Biochemist: The target is an exopolysaccharide biosynthesis protein from Bacillota.

Target sequence: MGKVKNVIIKINDKLEKRKLRQNLKSTDFTIISNNCWGSFTYQKYGIEYKSPTVGLYILGHDFVKLCANWEVYFKYKLEFIPWEQASYYYALVNEKPYPVARLRDIEIYFMHYHSEKEAADKWYRRIKRINPEHMIFKLSQREECSKRDIENFMQLPLKHKVCFAYDKVDGTINIPELKGFSGDEMKTINRYYDDLTILNE

Starting minibinder: GARYTPRQQAFVDASRQFLETDDLDTRKALARKLVDLTLQLADDVARDGSPIGDATSAEFRQLARELRTLFEHHGLLPPQ

A model of the two together, with the target as the first chain:
């Protein structure tokens, strides 16, 4: 009976994702995200990833640089570096450090990747899926992301952007709980913001 | 807001009832209904097409076969 339940769950999951997609104007969006919000959004709707920024973290200042000139940055090659050389290594409580790469003058923390080869293969493959006609830029204020970084992000001439911040900055969604946060970011954000607002813009 | 189609809703409701019931005759009837609904969902997808990143009609037909096989092994459907 456990195997029956598993098949039923699979069918119900597919039906739920079909239902949720009814609320979407389209599914062709590329989400450029400083953390895992983008990958969780694609997963929620059962959509194939159309972005290289999935399962990773980018520091606030670096993310602003990336968003300001994303076409150029995605043409640079990843140069993997030892953890000791990273500007700020995100201390995972596991025994193995995750891959960290320099992309010109910014750092990419591949937190959910098991090897440099996996990270690179998926990064370059997913860059080919970027839809420049439907880009969504998302910044969550987290580790090493200052109020000034948030202000600079909000000044970028990006057609479709959203920022979740614990500092008060005009145009952002203010979420005080994000300061020092260690829980489920998606669940917390969902109490303040409907993802359909940006996804259907 | 988003809604299930009547057939999708029927599957969701029948699957919940199947998992909750203790009555063997009811469980057998729901087993048949679940297989039939899954095949009908496959037909719906074949007719309407699959959105990008969604299950195809073939995937629903495979899930229906898996479900039927499991129900037969549990004595909830007669062998084919």
């Amino acid at each position: 009976m456990g195997k029956v339940k598993n098949v039923i769950i699979k069918i119900n999951d597919k039906l739920e994702k079909r239902k949720l997609r009814q609320n979407l104007k389209s599914t062709d969006f590329t989400i450029i995200s400083n953390n895992c919000w983008g990958s969780f959004t694609y997963q929620k709707y059962g959509i194939e990833y159309k972005s290289p920024t999935v399962g990773l973290y980018i520091l606030g200042h670096d993310f602003v640089k990336l968003c300001a000139n994303w076409e150029v940055y995605f043409k640079y090659k990843l140069e993997f570096i030892p953890w000791e050389q990273a500007s700020y290594y995100y201390a995972l409580v596991n025994e193995k450090p995750y891959p960290v790469a320099r992309l010109r003058d910014i750092e990419i923390y591949f937190m959910h990747y098991h090897s440099e080869k996996e990270a690179a293969d998926k990064w370059y493959r997913r860059i080919k899926r970027i839809n420049p006609e439907h880009m969504i830029f998302k910044l969550s204020q987290r580790e090493e992301c200052s109020k000034r970084d948030i202000e600079n992000f909000m000044q970028l001439p990006l057609k479709h952007k959203v920022c979740f911040a614990y500092d008060k900055v005009d145009g952002t969604i203010n979420i005080p709980e994000l300061k020092g946060f260690s829980g489920d970011e998606m669940k917390t954000i969902n109490r303040y913001y409907d993802d359909l607002t940006i996804l259907n813009e | 807001g988003a809604r299930y189609t009547p057939r999708q809703q029927a599957f969701v409701d029948a699957s919940r009832q199947f998992l909750e019931t203790d009555d063997l005759d009811t469980r057998k009837a729901l087993a048949r209904k679940l297989v039939d609904l899954t095949l009908q969902l496959a037909d719906d997808v074949a007719r309407d097409g699959s959105p990008i990143g969604d299950a195809t009609s073939a995937e629903f037909r495979q899930l229906a076969r898996e479900l039927r096989t499991l129900f037969e092994h549990h004595g909830l459907l007669p062998p084919q």

All structures and binding effects here are computed by a model, not measured.

In helix 1 of the binder, Phe11 rests against target Ile11, Asn12 and Leu15. What does Phe11→Asp do?

Structural biologist: It is expected to hurt. Asp11 reaches only target Leu15, and a small, charged side chain probably covers this largely hydrophobic patch poorly. The starting sequence remains the working design.

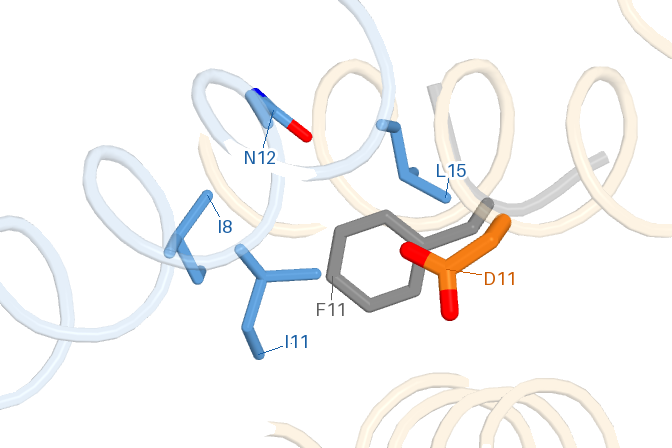
Phe11→Asp, with the old side chain gray, the new one orange, and target Ile8, Ile11, Asn12 and Leu15 blue. Only one of the repeated predictions is pictured each time, with dashes for its possible hydrogen bonds; some don't hold up in repeat predictions, and the text doesn't count them.

Biochemist: What about Ala2→Glu, Asp54→Glu and His74→Tyr? Ala2 contacts target Lys19 and Asn23, Asp54 pairs with target Arg18 and Arg21, and His74 hydrogen-bonds to target Met1.

Structural biologist: That mutant ranks worse. Tyr74 keeps the hydrogen bond, but Glu54 loses both salt bridges, and Glu2 sits near target Glu16, which may repel it.

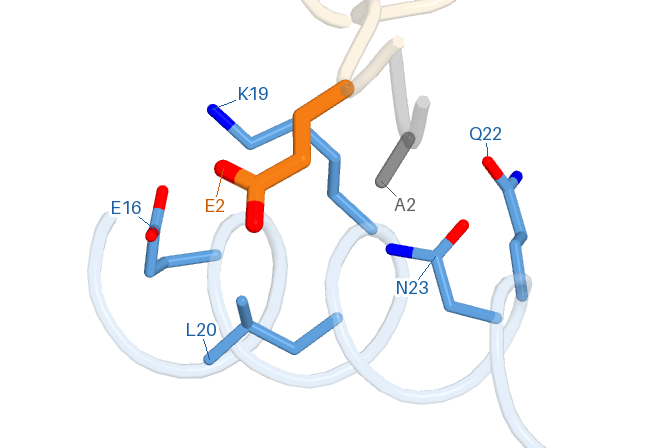
Ala2→Glu beside target Glu16, Lys19 and Asn23.

Biochemist: Loop residue Ala55 touches target Lys14. How does Ala55→Asp fare?

Structural biologist: It is a predicted gain and enters the working design. Asp55 forms salt bridges with target Arg18 and Arg21, while binder Asp54 switches to a backbone hydrogen bond with target Lys14. Position 55 seems well placed to offer those arginines a negative charge.

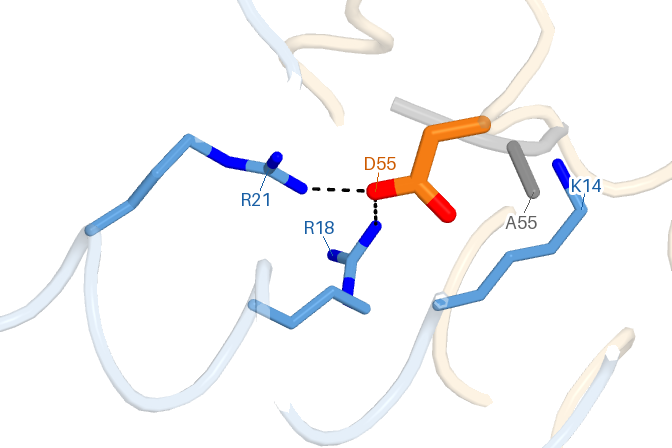
Ala55→Asp with target Lys14, Arg18 and Arg21.

Biochemist: And Phe11→Ser with Leu63→Phe and Leu67→Pro? In helix 3, Leu63 meets target Lys10, Ile11 and Lys14, and Leu67 meets target Val7.

Structural biologist: The predicted loss is large. The binder cannot be placed reliably, so contacts offer no explanation, though proline may disrupt the helix.

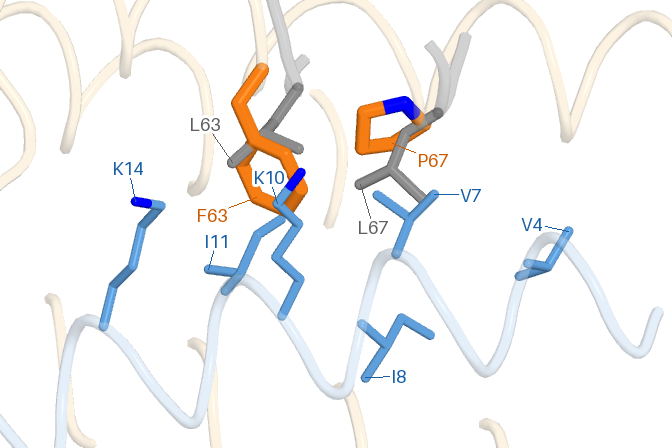
Leu63→Phe and Leu67→Pro overlaid on the earlier pose, near target Val7, Ile11 and Lys14.

Biochemist: What of Asp54→Tyr, Asp55→Trp and Phe71→Ile? The aspartates engage target Lys14, Arg18 and Arg21, and Phe71 covers target Val4.

Structural biologist: They are expected to reduce affinity sharply. Neither new ring finds a stable partner, and Ile71 only grazes target Val4. Losing the salt bridges probably contributes.

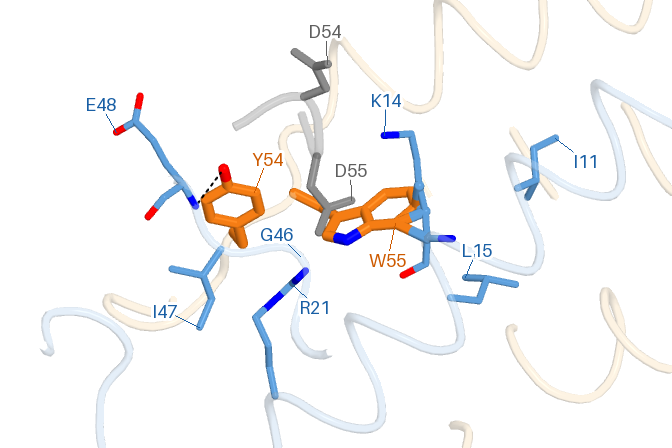
Asp54→Tyr and Asp55→Trp near target Lys14, Arg21 and Gly46.

Biochemist: Leu41 in helix 2 touches target Leu15, while Ile52 and Asp55 both meet target Arg21. What about Leu41→Phe, Ile52→Glu and Asp55→Tyr?

Structural biologist: This ranks far worse. Phe41 still touches target Leu15 and Glu52 hydrogen-bonds to target Thr27, but Tyr55 makes no lasting contact. An acid at 52 apparently cannot stand in for Asp55.

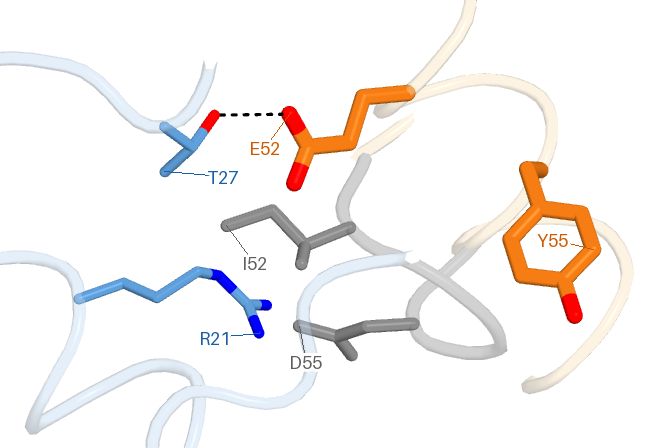
Asp55→Tyr and Ile52→Glu near target Arg21 and Thr27, with the old binder overlaid on the new pose.

Biochemist: Consider Ala2→Gln, Tyr4→Trp and Leu67→Phe. Ala2 touches target Lys19, Tyr4 meets target Leu15, Glu16 and Lys19, and Leu67 touches target Val7.

Structural biologist: The combination is predicted to be very damaging. Gln2 and Phe67 reach more residues, but Trp4 loses target Leu15 and the hydrogen bond to target Glu16. Helix 1 also sheds some contacts, perhaps displaced by the added bulk.

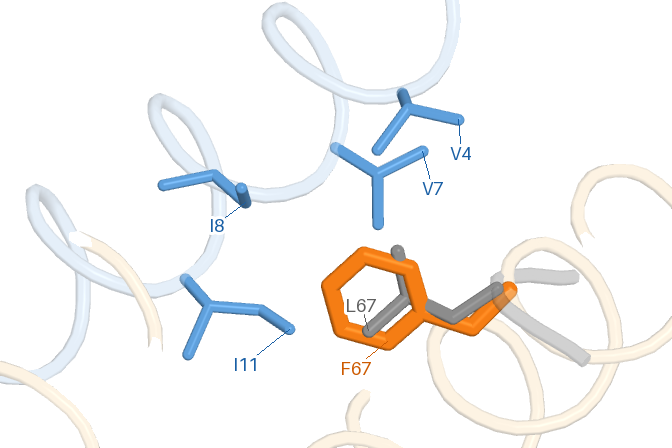
Leu67→Phe among target Val4, Val7, Ile8 and Ile11.

Biochemist: How about Leu34→Phe, Leu41→Tyr and Leu67→Ile? Leu34 skims target Ile8, and the others sit against target Leu15 and Val7, respectively.

Structural biologist: A large predicted loss, with no dependable binding geometry. Crowding by the two rings on helix 2 is only a guess.

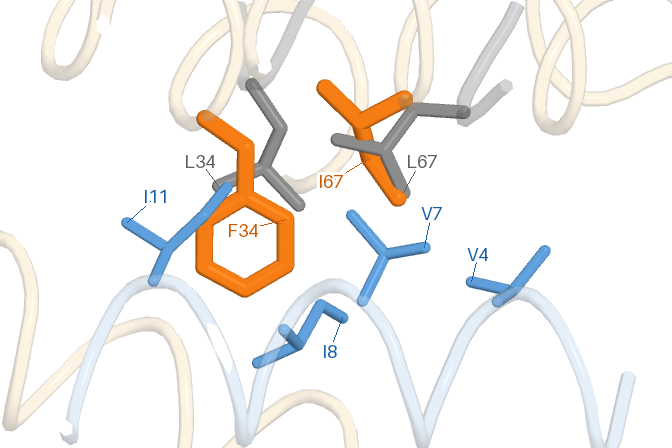
Leu67→Ile and Leu34→Phe near target Val7, Ile8 and Ile11.

Biochemist: And Arg3→Ala, Tyr4→Leu and Phe60→Trp? Arg3 makes a backbone hydrogen bond to target Gln22, Tyr4 bonds to target Glu16, and Phe60 lies against target Lys14 and Leu15.

Structural biologist: Together they are expected to hurt. Trp60 adds target Ile11, but both hydrogen bonds disappear, which may loosen the binder's N-terminal loop.

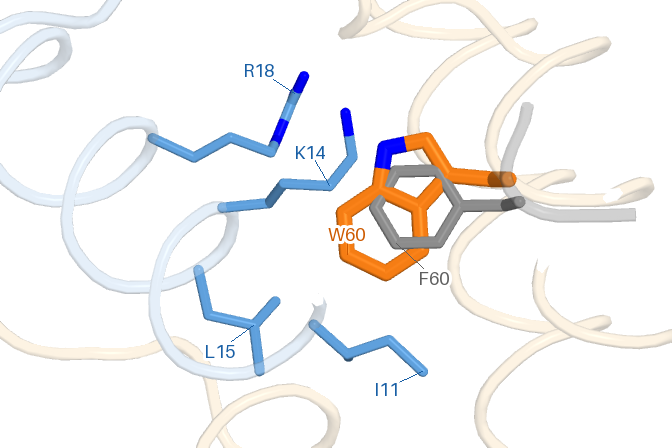
Phe60→Trp with target Ile11, Lys14, Leu15 and Arg18.

Biochemist: What happens with Phe11→Lys, Ile52→Glu and Leu67→Phe? The original residues touch the target's Leu15 patch, Arg21 and Val7, respectively.

Structural biologist: The mutant ranks worse. Phe67 spreads across more of the target helix, but Lys11 retains only target Ile11, and Glu52 has no consistent partner. As with aspartate, charge seems ill suited to binder position 11.

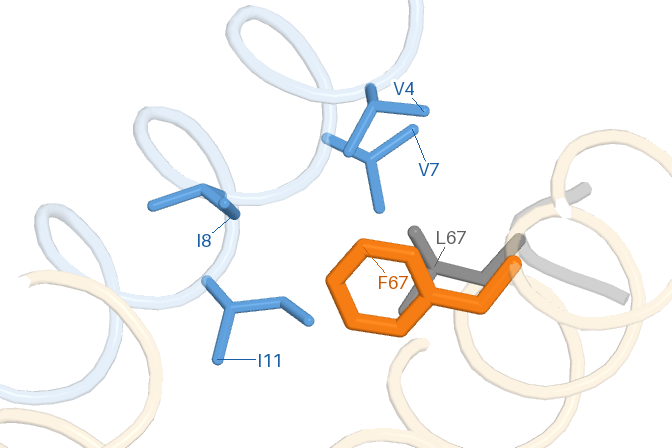
Leu67→Phe facing target Val7, Ile8 and Ile11.

Biochemist: Val12 brushes target Asn12 and Leu15, Ile52 touches target Arg21, and Asp55 bridges target Arg18 and Arg21. What about Val12→Ala, Ile52→Gln and Asp55→Phe?

Structural biologist: They are expected to reduce affinity. Gln52 stays on target Arg21, but Phe55 disengages, again suggesting that the aspartate's charge matters.

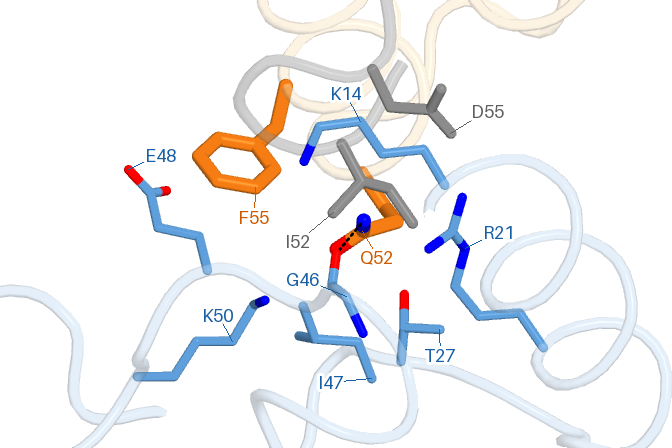
Ile52→Gln and Asp55→Phe near target Lys14, Arg21 and Thr27.

Biochemist: And Ile52→Gln, Phe60→Tyr and Glu66→Gln? Ile52 contacts target Arg21, Phe60 target Lys14 and Leu15, and Glu66 target Val7.

Structural biologist: This set is expected to help, and all three join the working design. Gln52 makes a backbone hydrogen bond with target Thr27, binder Asp54 makes one with target Gly46, and binder Asp48 pairs with target Arg18. Tyr60 and Gln66 touch less than their predecessors, so the benefit may lie in the loop, though no single change can be credited.

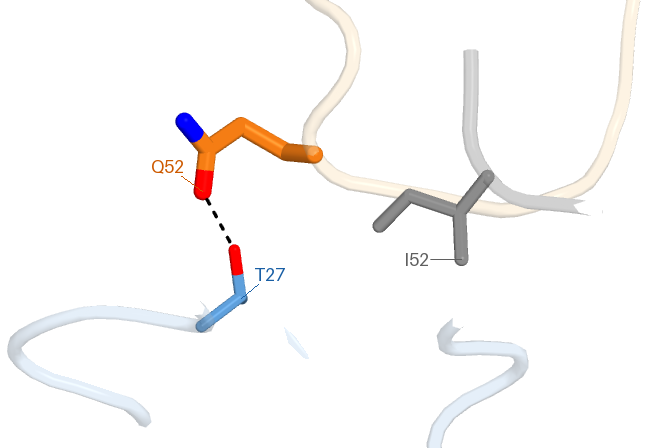
Ile52→Gln beside target Thr27, with the old binder overlaid on the new pose.

Biochemist: What of Val12→Leu, Leu41→Phe and Ser50→Val? Val12 hardly reaches the target, Leu41 touches target Leu15, and loop residue Ser50 has no regular partner.

Structural biologist: They are predicted to be advantageous and are carried forward. Leu12 meets target Asn12, Phe41 spans target Ile11 and Leu15, and Val50 leans on target Arg18. Fuller packing is a plausible reason, but Phe41 also appears in a mutant that ranks far worse, so context matters.

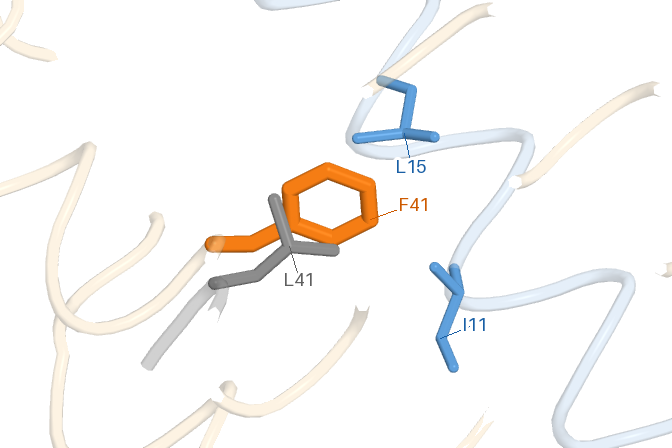
Leu41→Phe with target Ile11 and Leu15.

Biochemist: How do Val45→Leu, Leu63→Phe and Leu67→Ser fare? Val45 grazes target Arg18, and the two leucines together cover target Val7, Lys10, Ile11 and Lys14.

Structural biologist: They rank far worse. Phe63 adds target Val7, but Ser67 nearly loses touch, and binder Asp48 loses its salt bridge. Serine is probably too small and polar for that surface.

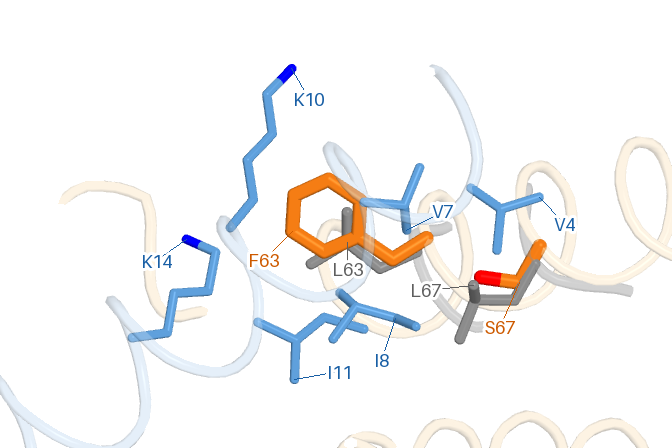
Leu63→Phe and Leu67→Ser against target Val7, Lys10, Ile11 and Lys14.

Biochemist: And Tyr4→Lys, Tyr60→Gln and His74→Lys? Tyr4 lies on target Leu15, Glu16 and Lys19, Tyr60 touches target Lys14, and His74 bonds to target Met1.

Structural biologist: A large loss is predicted. Lys4 and Gln60 make only glancing contact, and Lys74 lacks the hydrogen bond. Removing rings and adding positive charge probably both suit this lysine-rich helix poorly.

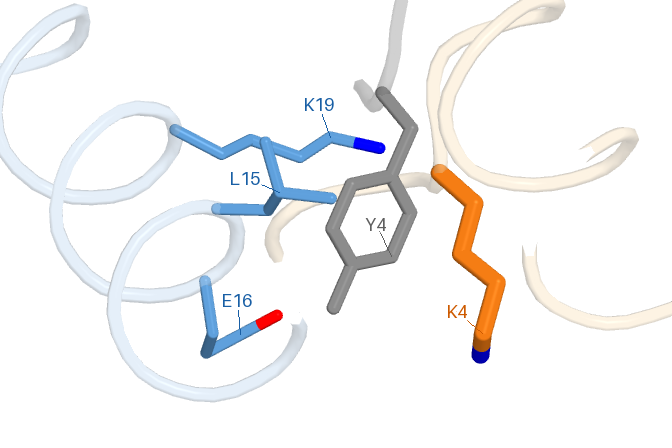
Tyr4→Lys near target Leu15, Glu16 and Lys19.

Biochemist: Which design comes out best?

Structural biologist: The one carrying Val12→Leu, Leu41→Phe, Ser50→Val, Ile52→Gln, Ala55→Asp, Phe60→Tyr and Glu66→Gln. It ranks far better than the start, with a confidently predicted interface.

Final sequence: GARYTPRQQAFLDASRQFLETDDLDTRKALARKLVDLTLQFADDVARDGVPQGDDTSAEYRQLARQLRTLFEHHGLLPPQ

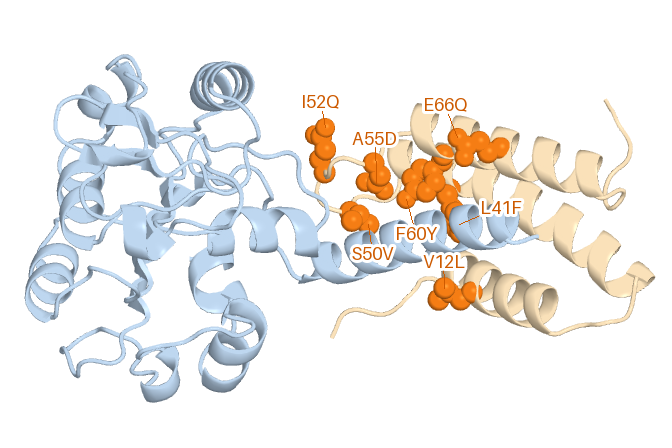
The final complex, with the target pale blue, the binder pale orange and changed side chains as orange spheres.

Biochemist: So what does this target want from a binder?

Structural biologist: The predictions favor hydrophobic cover along target Val4, Val7, Ile11 and Leu15, supplied by binder Phe11, Phe18, Phe41, Leu63, Leu67, Leu70 and Phe71. The binder's Tyr4 ring and His74 hydrogen bond flank that strip. They also favor loop acids facing target Arg18 and Arg21, most clearly Asp55, the only change that helps in isolation, with backbone hydrogen bonds to target Thr27 and Gly46 nearby.

They disfavor charge at binder position 11, aromatics at 55, and replacing Tyr4 or Leu67. Most of those warnings come from combined changes, so individual blame remains uncertain.